The site on this bacterial hemerythrin-like domain-containing protein posed a problem of mixed chemistry. Its helices offered small residues and patches of hydrocarbon, but acidic and basic side chains lay all around them. A binder had to cover the nonpolar surface while giving those charges either a partner or access to water.

Target sequence: MLFTIGRKRHSEELVDLLLACHGRIRSFLEIAVSIGERPNVSEDEVADGSARVQRYFSEALPLHVEDEEQGVLPRLHGRSPDLDRALERMSEEHDRHVRPVRRLCELCAALRSEPGAAIVRVELAGVARRLRAELEPHLEAEELLVFPAIRSLLTVEEQQAIVRELRARRQAP

Starting design, an 81-residue minibinder: MSEEERKVRFYRALFYRAYREFIRDNPFRFLGAGSGDREPFRSLREEFLRHFKRRFPDQIDPEDEELIEELVEEFMARLFF

In silico complex, binder last:
Amino acid sequence: MLFTIGRKRHSEELVDLLLACHGRIRSFLEIAVSIGERPNVSEDEVADGSARVQRYFSEALPLHVEDEEQGVLPRLHGRSPDLDRALERMSEEHDRHVRPVRRLCELCAALRSEPGAAIVRVELAGVARRLRAELEPHLEAEELLVFPAIRSLLTVEEQQAIVRELRARRQAP
Amino acid sequence: MSEEERKVRFYRALFYRAYREFIRDNPFRFLGAGSGDREPFRSLREEFLRHFKRRFPDQIDPEDEELIEELVEEFMARLFF
């Protein structure tokens, strides 16, 4: 757990944790697009935003992908043909995002060092917009097809096992 | 599932809908809140709560004001930390 703010009153379900990850993905995509598109972003905002976008997509996004592919997918696979197709599509889309995400991170690294580099900002906007266009339907499909299946098909014990794996994955050295 | 748990799920679903609009309009406010400085996070959380109340006024039970404030705090904190 990365935070201790506020009093925890309500149990955290697996789906809530996965949805929070999706919220972060969407937030950092909007930052990346804005760094590249908005004319009045200060150099300090470009440098800081680029550092945070880079850190999220290089460090946190891979863990979220592992949550889905190593935790969720093996427990849902085989329960229905429609769900199996959604899980296969999910995994294929994860592979397709690897190169665009790597490029996004490279551009962010460059802008951390040289936040006034106009050509790099233009390239970032293009990469970020294309990635947003690809990721949004991917996230929506998970939210409409995969996450409801977690709630309907997995026992509390299975869901808790995935949560333990998710937390352990983030605590490894 | 208890009635309170159903209510929590209901408000969380609305938070995600409100948040997608909110971050589109306020992307750089997200950067300040994630710096570890409590003031930008508290300011962003309060602004989000106002946005949520404006967007879904008819879906908020007046008796749930304290619950919603706690849930927004959990929701926003989860997004940054």

All structures and all changes in binding described here came from computation, not experiment.

The starting design laid its first helix along the site, with the third helix alongside. Each variant was built on, and compared with, the best design up to that point, called the template.

As a variant of the starting template, L31W was predicted to be a weaker binder. Leu31, in the binder's first helix, had rested against the target's Ile31, Gly49 and Arg52, with a backbone hydrogen bond to that arginine. Tryptophan lay against the target's Ile35, Val41 and Glu45 instead. The indole was probably too large for the leucine's place, and its new contacts apparently did not make up for the old.

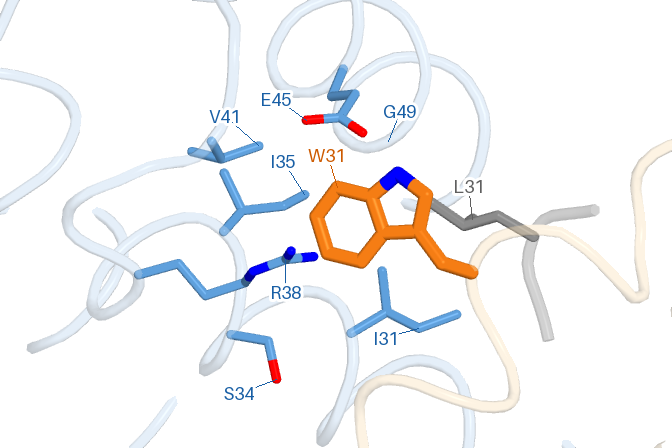
L31W near target Ile31, Ile35, Val41, Glu45 and Gly49, with the old side chain gray, the new one orange and target residues blue. Dashes in these pictures mark polar contacts in a single prediction; only those that persist from model to model count as bonds in the text.

For E4K+F28Y, the computed consequence was far worse binding. In the binder's first helix, Glu4 had only grazed the target's His10, whereas Phe28 had covered its Ser34, Ile35 and Val41. The variant could not be placed on the target with confidence. A hydroxyl may have been unwelcome on that largely nonpolar patch, but the charge reversal at position 4 could not be excluded as a cause.

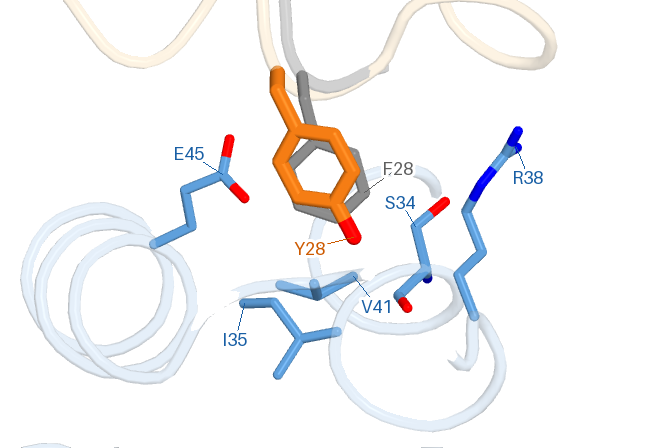
F28Y with target Ser34, Ile35, Arg38, Val41 and Glu45.

With E70D, the binder was expected to hold the target about as before. Glu70, on its third helix, had scarcely reached the target's Arg9 and His10, and the shorter aspartate made no lasting contact. There seemed to be little to lose, and the template stayed unchanged.

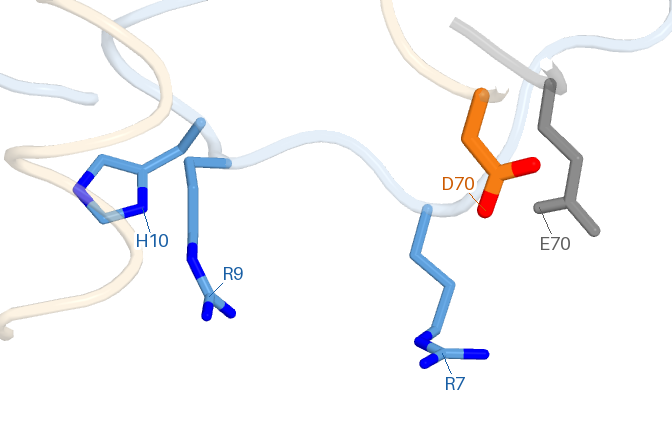
E70D with target Arg7, Arg9 and His10.

Carrying R24N, the binder was predicted to attach less firmly. Its Arg24 had only brushed the target's Glu30 and Arg38, and asparagine added a backbone hydrogen bond to Arg38, so local contacts did not explain the result. Elsewhere, binder Val8 left target His10, Tyr16 lost its packing against target Ala20, and Leu31 lost its hydrogen bond. Asparagine suits helices poorly and may have unsettled this one.

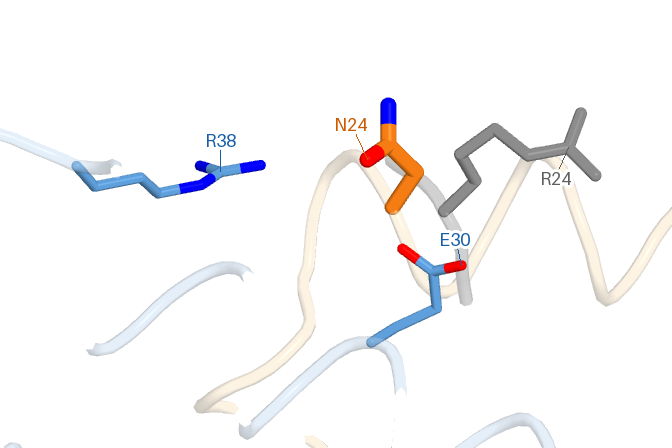
R24N with target Glu30 and Arg38.

I23M made a weaker binder in the prediction. Ile23, in the middle of the binder's first helix, had spanned the target's Ser27 and Glu30, while methionine kept only Ser27. The binder's Tyr16 and Leu31 again lost contacts. A compact, branched side chain probably filled this spot better than a long, flexible one.

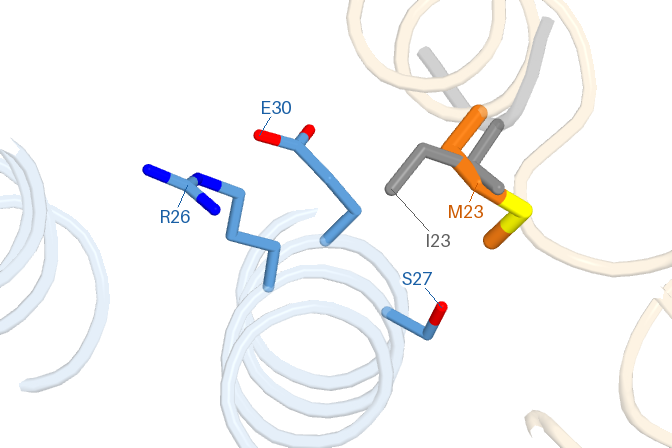
I23M with target Arg26, Ser27 and Glu30.

The modelled effect of P27A was a large improvement in binding. The binder's Pro27 had pressed against the target's Glu30, Ile31, Ser34 and Arg38, and alanine kept just Glu30 and Ile31. Binder Arg24 gained a salt bridge to Glu30, although Phe28 slipped off its patch. Proline lacks the amide hydrogen that a helix uses, so alanine may have relaxed the backbone while staying small enough for a close approach. This variant became the template.

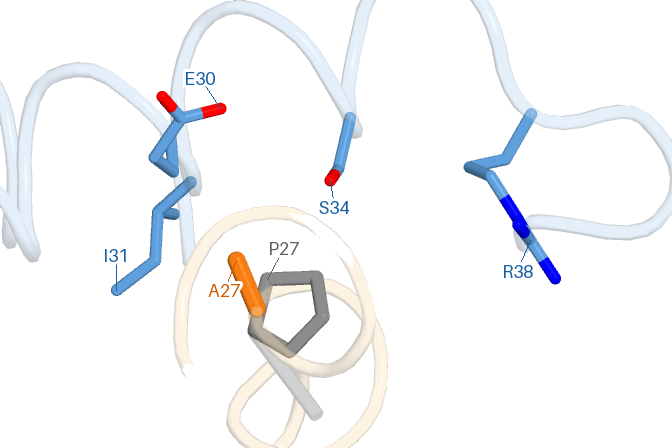
P27A with target Glu30, Ile31, Ser34 and Arg38.

With Y19W+R24A, the binder was expected to bind more avidly. Tryptophan at binder position 19 preserved the hydrogen bond that tyrosine had made to the target's Ser27. Alanine at 24 gave up the salt bridge to target Glu30, but also removed a positive charge from beside target Arg132. Either the larger ring or the relief of repulsion could have helped, and neither substitution was tried alone. Both entered the template.

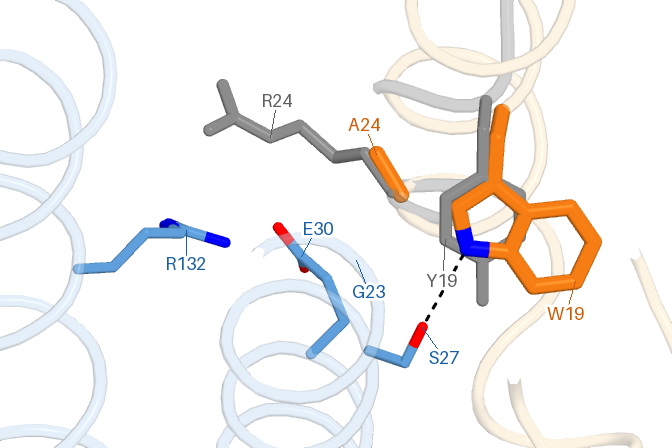
Y19W+R24A with target Gly23, Ser27, Glu30 and Arg132.

Carrying G34S, the binder attached with about equal predicted firmness. Its Gly34 had been at the fringe of the target's Asp48 and Arg52, and serine formed a hydrogen bond to Arg52. Such a bond may gain little where water can do the same job. The template kept glycine.

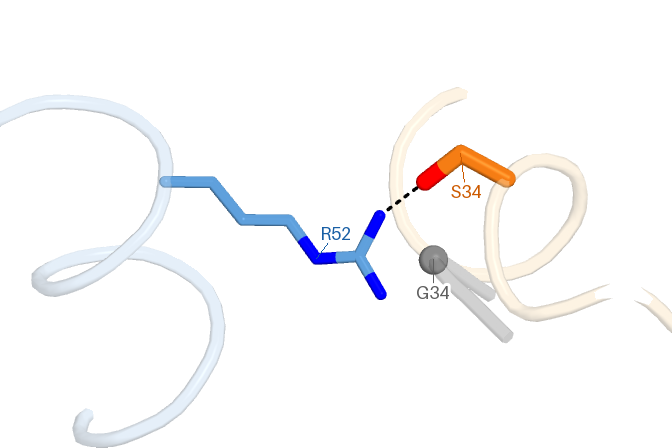
G34S with target Arg52.

As a variant of the template, V8R was computed to be about equally effective. Val8, early in the binder's first helix, had leaned on the target's His10. Arginine found no stable partner, and binder Leu71 and Glu74 also lost their packing against His10. These contacts appeared dispensable, but the substitution offered no gain and was not kept.

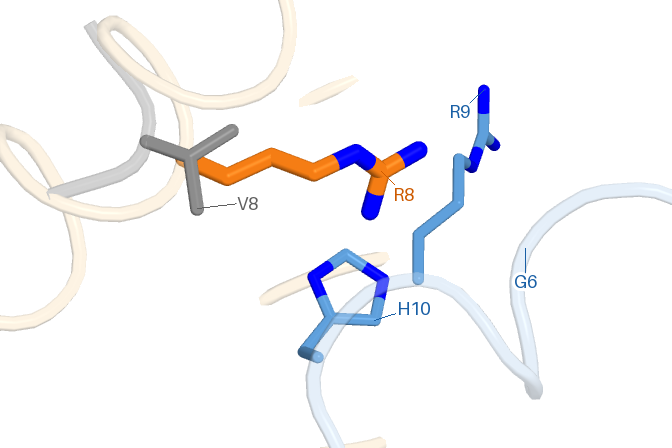
V8R with target Gly6, Arg9 and His10.

For R9H, the prediction was that binding worsened. The binder's Arg9 had formed a salt bridge with the target's Glu13 while lying against the like-charged Arg151. Histidine, shorter and mostly neutral, still touched Glu13 but made no salt bridge. The ion pair was probably worth more than the nearby repulsion cost.

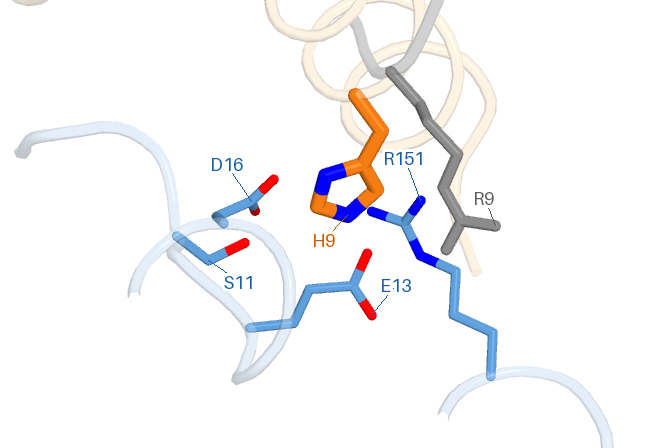
R9H with target Ser11, Glu13, Asp16 and Arg151.

With A24K, modelled binding stayed much as it was. The binder's Ala24 had hardly reached the target's Glu30, and lysine lay against it without forming a salt bridge. The position evidently had room for a long cation but did not need one, and alanine remained.

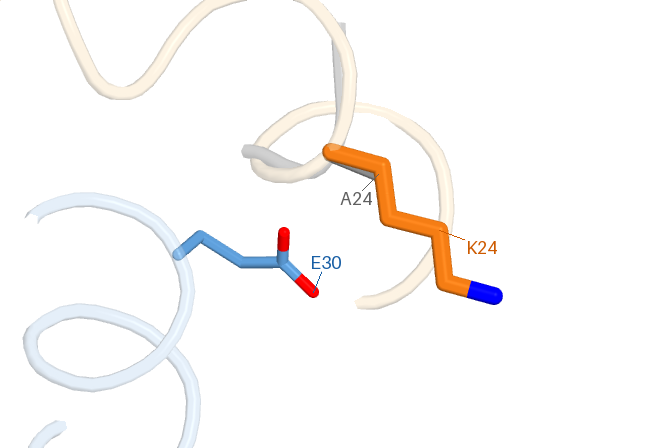
A24K with target Glu30.

Carrying E73D, the binder was expected to attach about as firmly. Glu73, on its third helix, had made a salt bridge with the target's Arg7, which the shorter aspartate lost. Unlike the pair at Glu13, this peripheral one seemed to contribute little. The template was left as it stood.

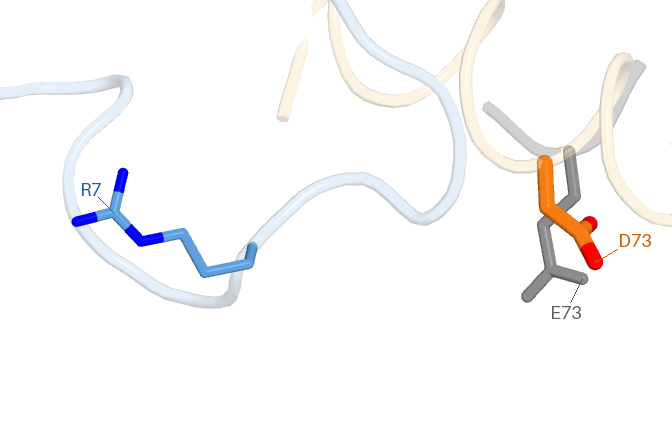
E73D with target Arg7.

A27H was predicted to be a far weaker binder than the template. Binder Ala27 had touched only the target's Glu30 and Ile31. Histidine also reached Ser34 and Arg38 and hydrogen-bonded to both, but the pose shifted, and binder Phe30 lost its backbone hydrogen bond to target Arg52. As with proline, more contact here went with a poorer result, suggesting that bulk kept the helix from seating well.

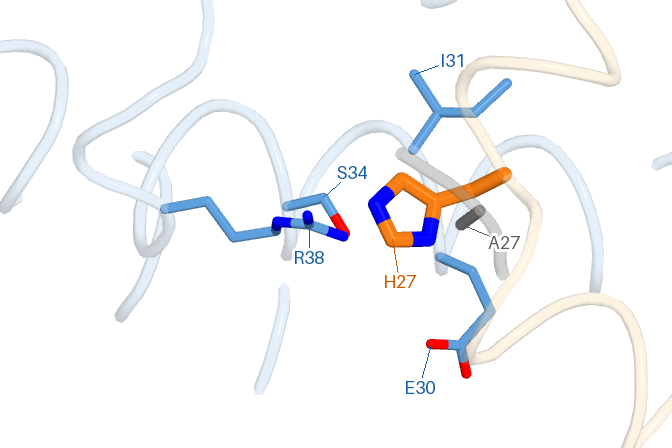
A27H with target Glu30, Ile31, Ser34 and Arg38.

The computed consequence of V8Y+L79I was worse binding. Tyrosine at binder position 8 lost valine's contact with the target's His10. On the third helix, Leu79 had covered the target's Ala20 and Gly23, which isoleucine only skimmed. Since V8R had shed the same His10 contacts without evident cost, suspicion fell on L79I, whose branching close to the backbone may have spoiled the fit. The pairing left that unproven.

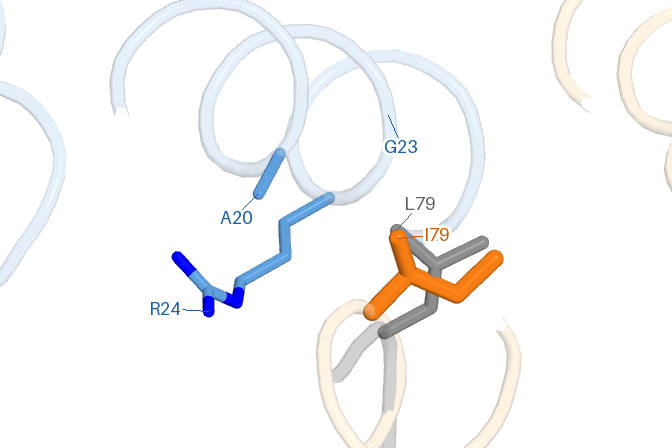
L79I with target Ala20, Gly23 and Arg24.

With R12T+R20F, the binder was expected to bind far less avidly. On its first helix, Arg12 had paired with the target's Asp16, and Arg20 with Glu136 and Glu140. Threonine made no persistent contact, phenylalanine kept only the contact with target Arg26, and the pose moved. Leaving those carboxylates unpartnered was the likely cause, though the loss could not be divided between the substitutions.

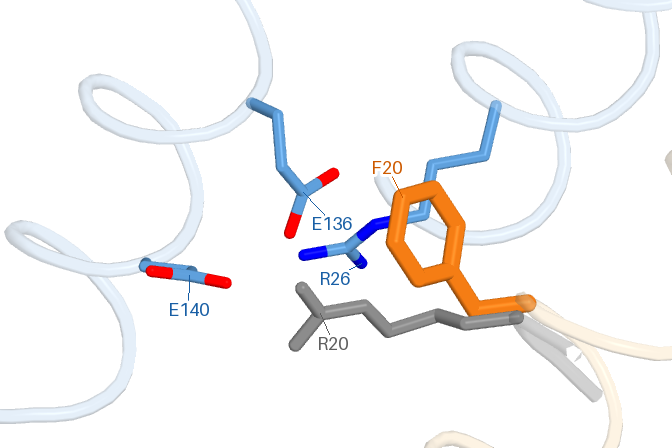
R20F with target Arg26, Glu136 and Glu140.

Carrying G32K, the binder was predicted to attach more firmly. Its Gly32 had made a backbone hydrogen bond to the target's Asp48, whereas lysine formed a salt bridge with Glu45. The pose shifted, bringing binder Phe28 onto target Val41 and Phe30 onto Ser27, while Leu31 left Ile35 and Val41. The new ion pair and the reseating may both have contributed. This variant became the template.

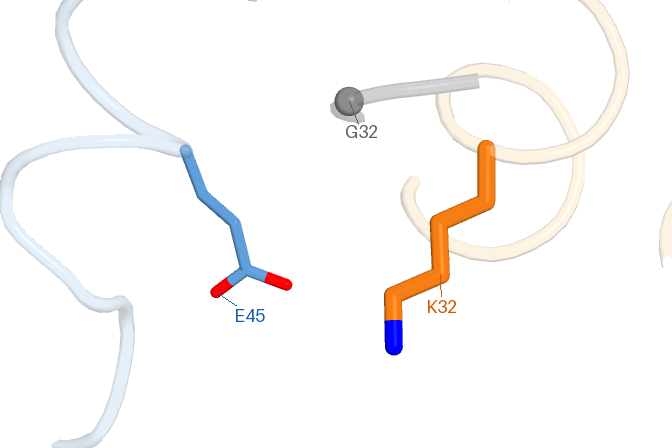
G32K with target Glu45, the old binder overlaid on the new pose.

As a variant of that template, I23A was a weaker binder in the model. Alanine at binder position 23 could scarcely reach the target's Ser27 and Glu30, against which isoleucine had nestled. Together with I23M, this suggested that the spot needed both sufficient bulk and the appropriate shape.

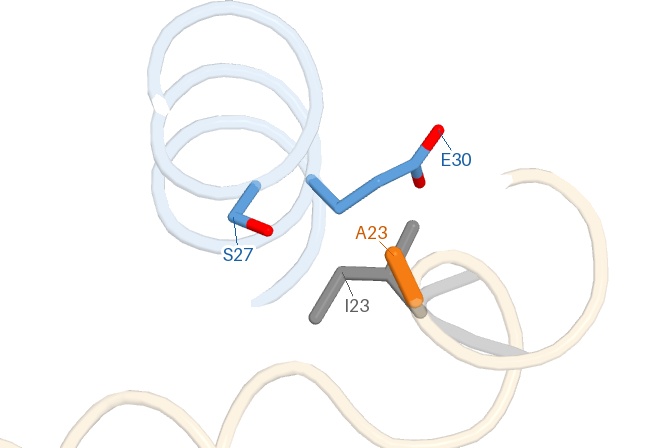
I23A with target Ser27 and Glu30.

The best design overall carried Y19W+R24A+P27A+G32K and was predicted to bind far better than the starting design, with a confidently modelled interface.

Final sequence: MSEEERKVRFYRALFYRAWREFIADNAFRFLKAGSGDREPFRSLREEFLRHFKRRFPDQIDPEDEELIEELVEEFMARLFF

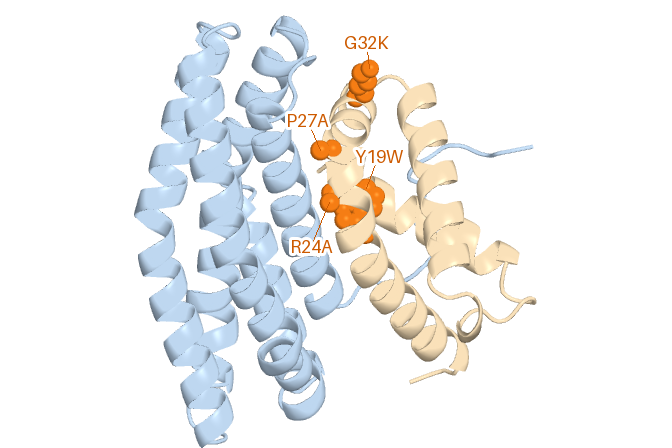
The final complex, with the target pale blue, the binder pale orange and side chains that differ from the start as orange spheres.

The predictions favored a binder whose first helix fitted closely along the target's Ser27, Glu30 and Ile31, with isoleucine at position 23, alanine at 27 and leucine at 31. Around that core, the best design had Trp19 hydrogen-bonded to target Ser27, Phe28 over target Ile35 and Val41, and Leu79 against target Gly23, although each had been varied only alongside another substitution. They also favored cations facing the target's acids: Arg9 at Glu13, Lys32 at Glu45 and, on joint evidence, Arg12 at Asp16 and Arg20 at Glu136. Binder positions 8, 34, 70 and 73 tolerated the single substitutions tried, and 24 accepted alanine or lysine. The choices to avoid were proline or a bulky ring at 27, tryptophan at 31, methionine or alanine at 23, asparagine at 24, and loss of the arginines that met the target's acids.